User: The target is a bacterial type II toxin-antitoxin mRNA interferase toxin of the RelE/StbE family.

Target sequence: MIIHVHRRFKKRYVKLSPFLREKIDRVIMLFEQTPFAPSLCNHALVGALKDKRAISVTSDIRIIYEMEGEHAVVLFLDVGRHGQVYK

Starting nanobody binder, numbered sequentially: QVQLQESGGGLVQPGGSLRLSCAASGRTLSIFNVGWFRQAPGKGREFVASIDGDEGSTDYTDSVKGRFTISRDNAKNTMYLQMNNLKPEDTATYYCARGGLSLDVIPEENVYHWGQGTQVTVSS

Backbone model:
Amino acid sequence: MIIHVHRRFKKRYVKLSPFLREKIDRVIMLFEQTPFAPSLCNHALVGALKDKRAISVTSDIRIIYEMEGEHAVVLFLDVGRHGQVYK
Amino acid sequence: QVQLQESGGGLVQPGGSLRLSCAASGRTLSIFNVGWFRQAPGKGREFVASIDGDEGSTDYTDSVKGRFTISRDNAKNTMYLQMNNLKPEDTATYYCARGGLSLDVIPEENVYHWGQGTQVTVSS
């Protein structure tokens, strides 16, 4: 799996609390090993975000990503509260 | 399983050079803050050097500045530590470390993955 991070993801990540940044790091590390681990709640998105996927960091914090070749290449697009990232 | 594998350690005379390598299998280094720690016998593990996953900014502990150079080859998923002008004080087990996506120096408590260590011995 090759992982890239979009500039929007980085911009939002660095503004989050140290606690949330640590959780995001651990979620990405779990995703790297087991992208469909139950705790990630990995699911396809619809509507304006069709062809994108989401994983859960907390009950409210999501990571939005896209993939190529069955997770051979992954781009993390965005991270933040549910209402922020689904717009 | 994911492995961080160090290599390039050994016995060297004072003033000599070594290049340590850390190859990752099953894990990417490219977006993470990565670095080297070392542990001398009877001492705690100490930070040596780090390289940022984003812009490639480097940081070094004071005792190695100007002698050691950290670098990363993302195409090979490998990190390096070039150690020049080695001193007996540099004798230690050197550990490859992968931190998070943070742009800061890697504190030891924020290391998520450790290599097994490689021995560097500087002795005449």

Reply: All structures and binding effects here are computed estimates, untested by experiment.

User: What's the predicted binding verdict on D54S+L101F+H113Y?

Reply: In CDR2, D54 forms a salt bridge with target K10. In CDR3, L101 lies against target F9 and Y13, its backbone hydrogen-bonding to D25, while H113 touches target M29. The prediction is unfavorable: weaker binding. No reliable pose emerges, so no single change can be blamed.

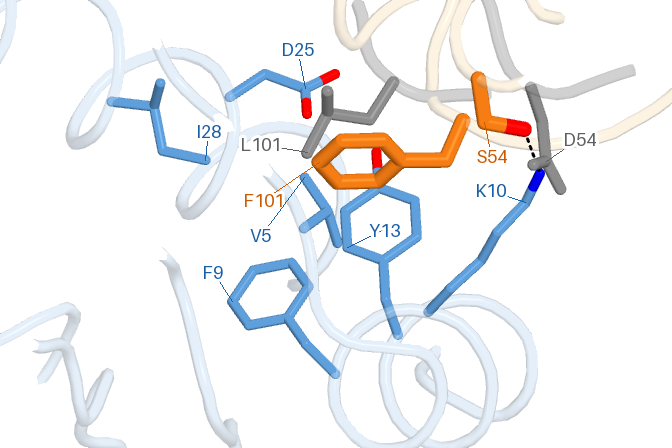
L101F and D54S near target F9, K10 and Y13, with old side chains gray, new ones orange and target residues blue. Throughout, dashed lines are the polar contacts of just the one model drawn; the text counts only contacts that most of the models share.

User: Could G26R+R98P+L101V tighten the starting binder's modeled hold?

Reply: Besides L101, this replaces CDR1's G26, whose backbone hydrogen-bonds to target Q33, and CDR3's R98, which pairs with target E32. No, a looser hold is predicted. The pose is uncertain, but proline cannot form that salt bridge and may strain the loop.

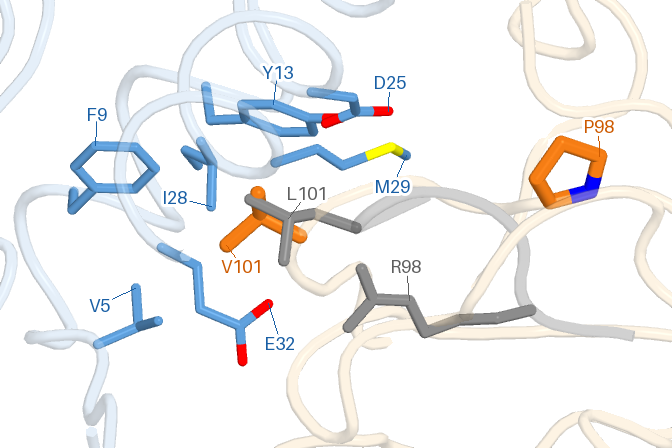
L101V and R98P near target F9, Y13 and E32.

User: Is G100D predicted to bind less or more avidly?

Reply: G100, in CDR3, only grazes target D25 and M29. Far less avidly, by prediction, with no dependable pose. The loop may need glycine's compactness, and an acid near target D25 could add repulsion.

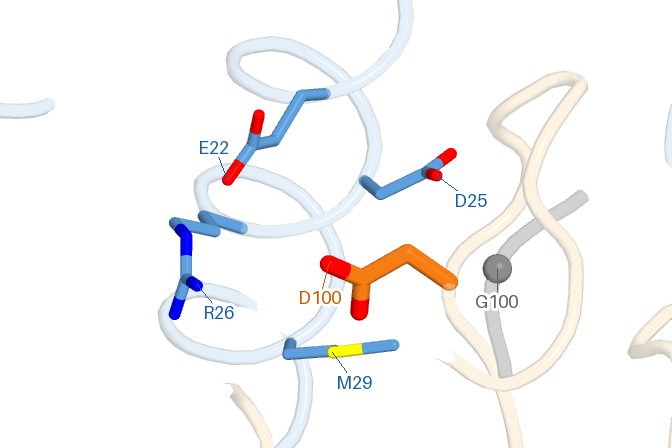
G100D laid onto the earlier design's pose, near target D25 and M29.

User: What's the verdict on R27Q+R98S+L101I?

Reply: CDR1's R27 rests against target E32 and Q33 and, like R98, pairs with E32. L101 meets target F9 and Y13. Predicted binding is weaker. The model cannot place this variant securely, though losing both positive partners of E32 is a plausible cost.

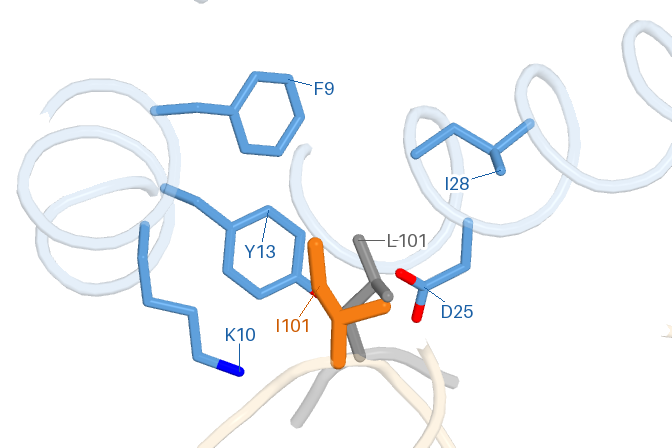
L101I near target F9, Y13 and I28.

User: Could L29F+I106T+Y112Q give a tighter predicted hold?

Reply: L29 and I106 make no lasting target contact, whereas CDR3's Y112 covers target E22, D25, R26 and M29 and hydrogen-bonds to D25. No, the computed hold is looser. The pose is unresolved; losing the broad ring may matter, but the other changes could disturb the loops.

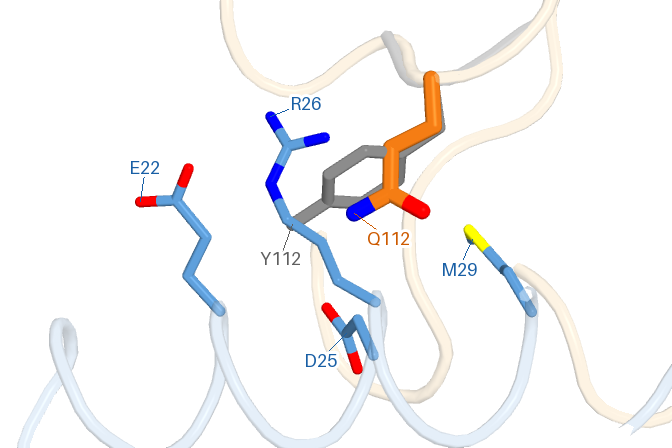
Y112Q laid onto the earlier design's pose, near target D25, R26 and M29.

User: Is R27E+F32M+R98H expected to be less or more avid?

Reply: Both arginines pair with target E32, and CDR1's F32 leans on target M29. The variant is predicted to be far less avid. No convincing pose appears, but an acid and a mostly neutral histidine probably suit E32 poorly.

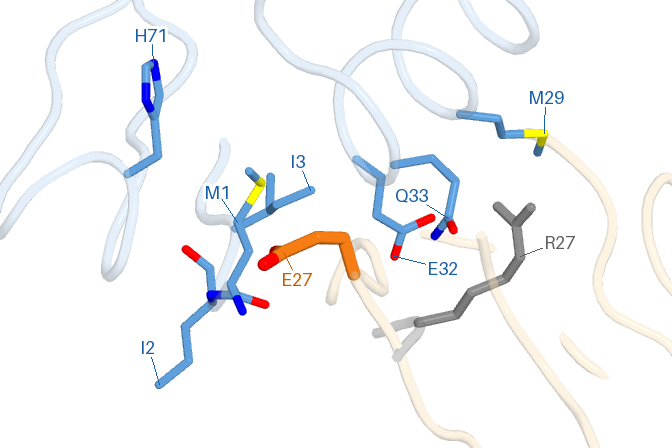
R27E laid onto the earlier design's pose, near target E32 and Q33.

User: What's the verdict on I31L+G100I+S102T?

Reply: CDR1's I31 sits against target I3 and V5. In CDR3, G100 skims target D25 and M29, and S102 skims Y13. Much weaker binding is expected, without a trustworthy pose. Crowding at position 100 would fit the G100D result, though it isn't isolated here.

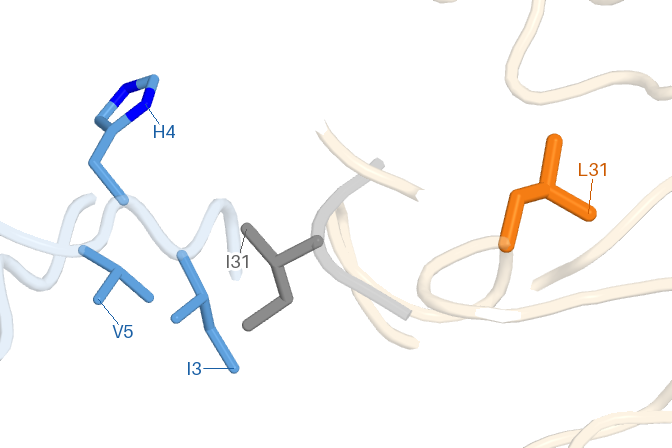
I31L laid onto the earlier design's pose, near target I3 and V5.

User: Could I31V tighten the modeled hold?

Reply: I31 contacts I3 and V5 on a target strand. Yes, a tighter hold is predicted, making this the current lead. Valine keeps both contacts. Binder T28 gains a hydrogen bond to target I3's backbone, binder F32 reaches I3, and L101 reaches target I28. The binder gives up R27's contact with target Q33, T28's backbone bond to E32 and Y112's contact with E22. The smaller side chain may let CDR1 settle closer to the strand.

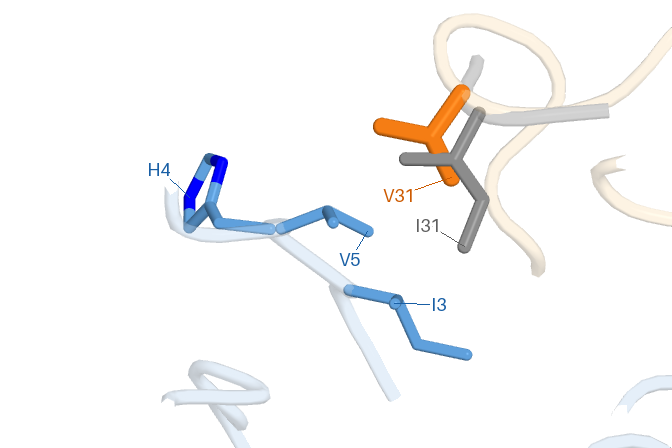
I31V beside target I3, H4 and V5.

User: Is D54L+S102G+N110R predicted to bind less or more avidly than the current lead?

Reply: In the lead, D54 touches and pairs with target K10, S102 makes a backbone hydrogen bond with target Y13, and CDR3's N110 brushes target E22. More avidly, in the prediction, so all three join I31V in the current lead. L54 nestles against K10 and Y13, with a backbone hydrogen bond to K10. G102 only grazes Y13, while R110 contacts E22 and forms a salt bridge. Added nonpolar contact and the new charge pair may outweigh the lost bonds, but their shares cannot be separated.

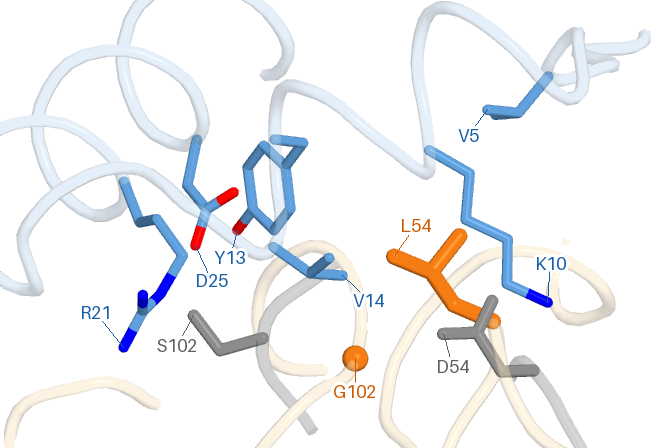
D54L and S102G near target K10, Y13 and V14.

User: What's the verdict on L54I+G99Y+Y112N?

Reply: L54 engages target K10 and Y13, CDR3's G99 brushes target M29, and Y112 spans target D25, R26 and M29. Computed binding is much weaker. I54 retains only Y13, N112 only M29, and Y99 adds no real contact. Binder G102 gains backbone hydrogen bonds to target Y13 and D25, while L101 loses one to Y13. Reduced packing at two sites probably contributes.

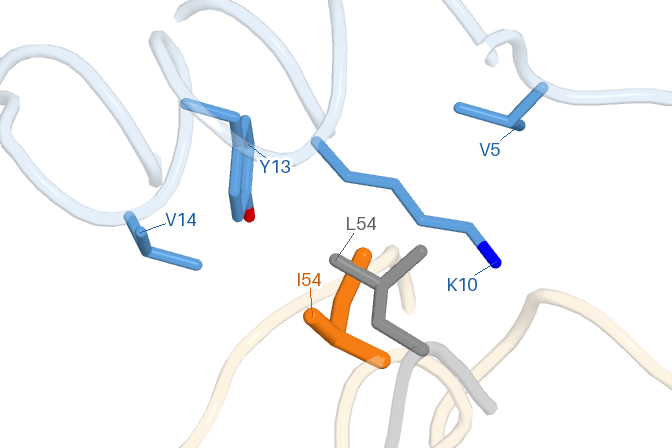
L54I near target K10 and Y13.

User: Could G100R give a tighter computed hold?

Reply: G100 makes only glancing contact with target D25 and M29. No, the predicted hold is far looser. Arginine touches target E22 and pairs with D25, but approaches the like-charged R21. Binder F32 loses target M29, L101 loses its bond to D25, and R110 stops resting against E22. Since acidic, nonpolar and basic replacements all appear in variants predicted to be weaker, space or backbone flexibility likely matters more than charge.

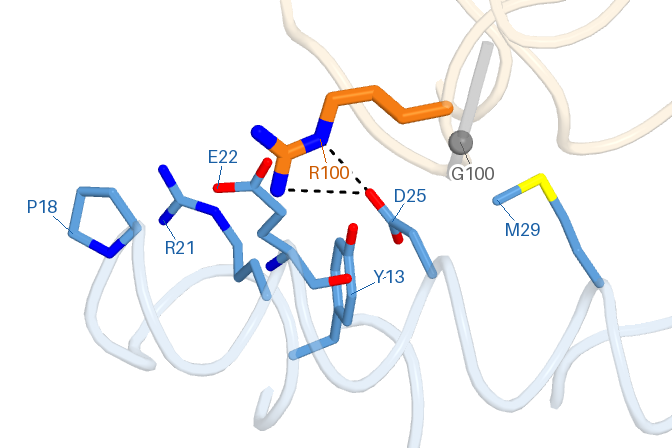
G100R near target R21, E22 and D25.

User: Is R98I+L101V+R110V expected to be less or more avid?

Reply: R98 and R110 pair with target E32 and E22. L101 contacts target F9, Y13 and I28, with backbone bonds to Y13 and D25. Far less avid is the prediction. The pose is unreliable, but removing two salt bridges while shortening a nonpolar anchor could explain it.

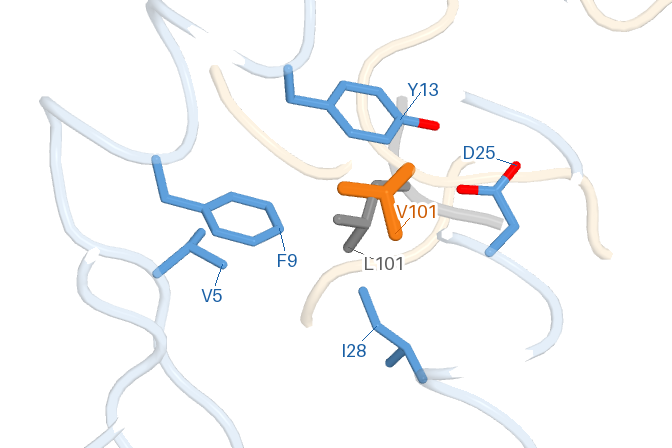
L101V near target F9, Y13 and I28.

User: What's the verdict on G99M?

Reply: G99 scarcely meets target M29. The prediction is unfavorable, with weaker binding. Methionine scarcely meets it either, so the contacts don't explain the decline.

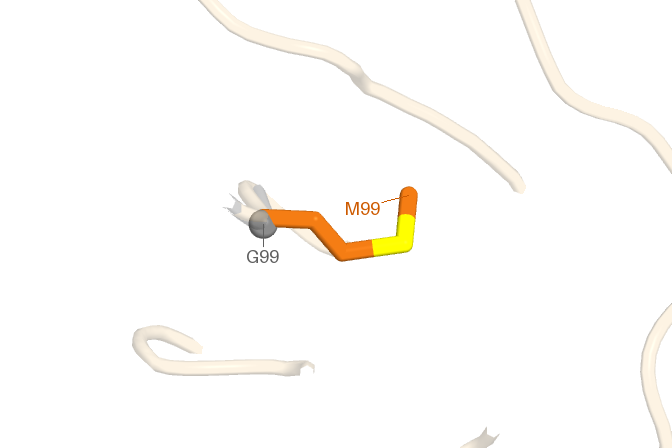
G99M, with no target residue close enough to draw.

User: Could Y112E tighten the predicted hold?

Reply: Y112 lies across target D25, R26 and M29. No, the modeled hold loosens. Glutamate merely brushes M29, and binder F32 loses its contact there too. The ring probably supplies a broad surface that glutamate lacks.

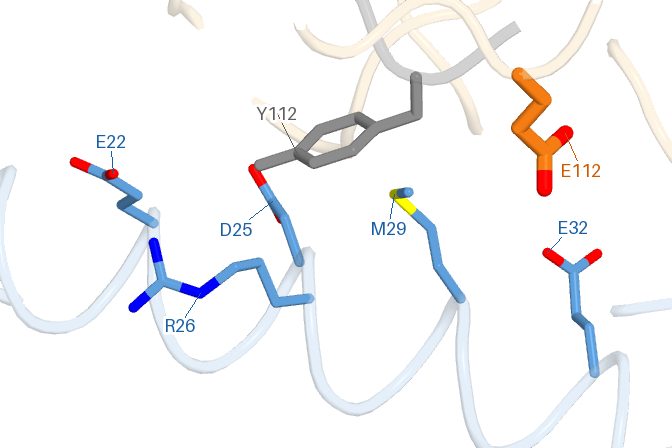
Y112E near target D25, R26 and M29.

User: Is Y112R predicted to bind less or more avidly?

Reply: This replaces the same ring over target D25, R26 and M29. Less avidly, the prediction says. Arginine keeps M29 and pairs with target E22, but sits near the positive R26. Binder F32 loses target M29, and L54 loses Y13. Neither charge seems to make up for tyrosine's packing.

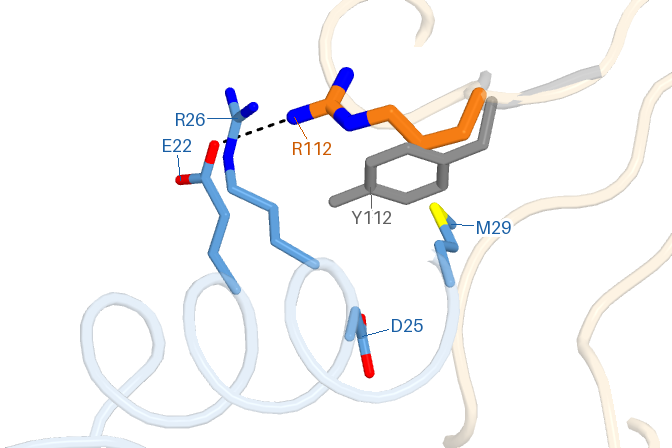
Y112R near target E22, R26 and M29.

User: What's the verdict on G102V?

Reply: G102 lightly touches target Y13. Weaker binding is predicted. Valine only skims target Y13 and D25, leaving the cause unclear, though it may restrict the loop's shape.

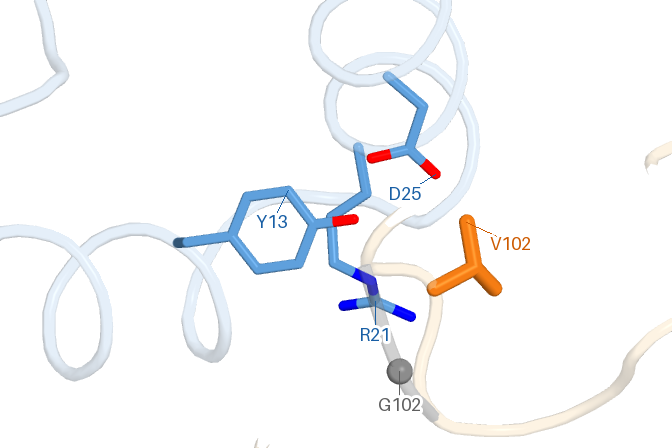
G102V near target Y13 and D25, with the old binder laid onto the new pose.

User: Could E55D give a tighter modeled hold?

Reply: E55, in CDR2, forms a salt bridge with target K10. No, the predicted hold stays similar, and the current lead stands. The shorter aspartate makes no lasting contact, and binder L101 loses its backbone bond to target Y13. That salt bridge therefore seems dispensable.

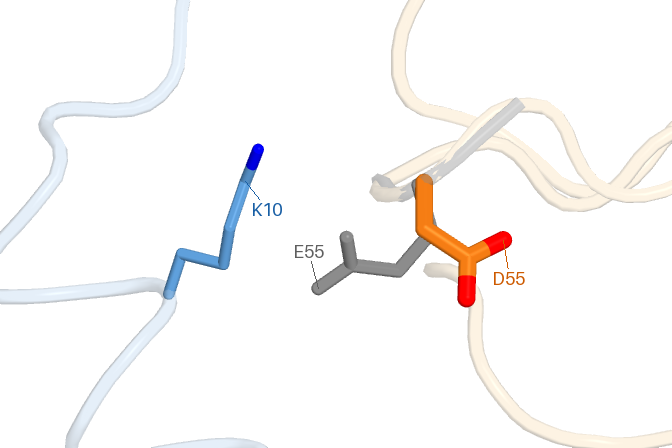
E55D near target K10.

User: Which design is best overall?

Reply: I31V+D54L+S102G+N110R, which is predicted to bind far better than the start, with moderate confidence in its modeled interface.

Final sequence: QVQLQESGGGLVQPGGSLRLSCAASGRTLSVFNVGWFRQAPGKGREFVASIDGLEGSTDYTDSVKGRFTISRDNAKNTMYLQMNNLKPEDTATYYCARGGLGLDVIPEERVYHWGQGTQVTVSS

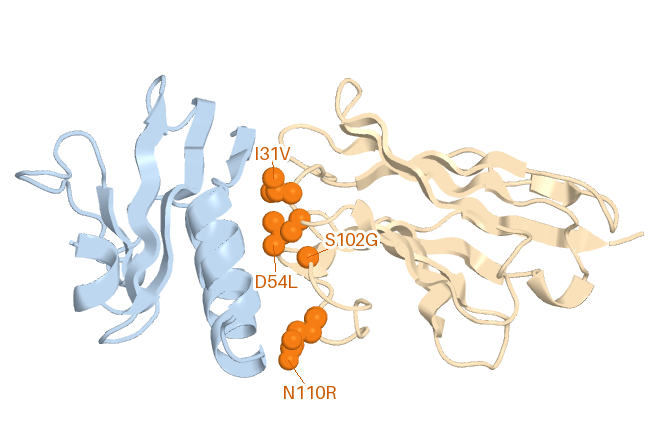
The final complex, with the target pale blue, the binder pale orange and changed side chains as orange spheres.

User: What does this target want from a binder?

Reply: The predictions favor nonpolar packing flanked by complementary charges. On the binder, compact V31 suits target I3 and V5, F32 covers target I3, I28 and M29, and aromatic Y112 spans target D25, R26 and M29. Leucines at binder positions 54, 101 and 103 cover target K10, F9, Y13, I28 and V14, and binder T28 hydrogen-bonds to the target's M1 and I3 backbone.

Binder R27 and R98 pair with target E32, R110 with E22, and D104 with R21. The evidence for these arginines and for L54 and L101 comes from combined changes, while T28, L103 and D104 are never varied.

The predictions favor keeping glycine at binder positions 99, 102 and especially 100. They disfavor replacing Y112 with a charged residue or stripping away the arginines, and suggest that a new salt bridge is a poor trade when it disrupts neighboring packing.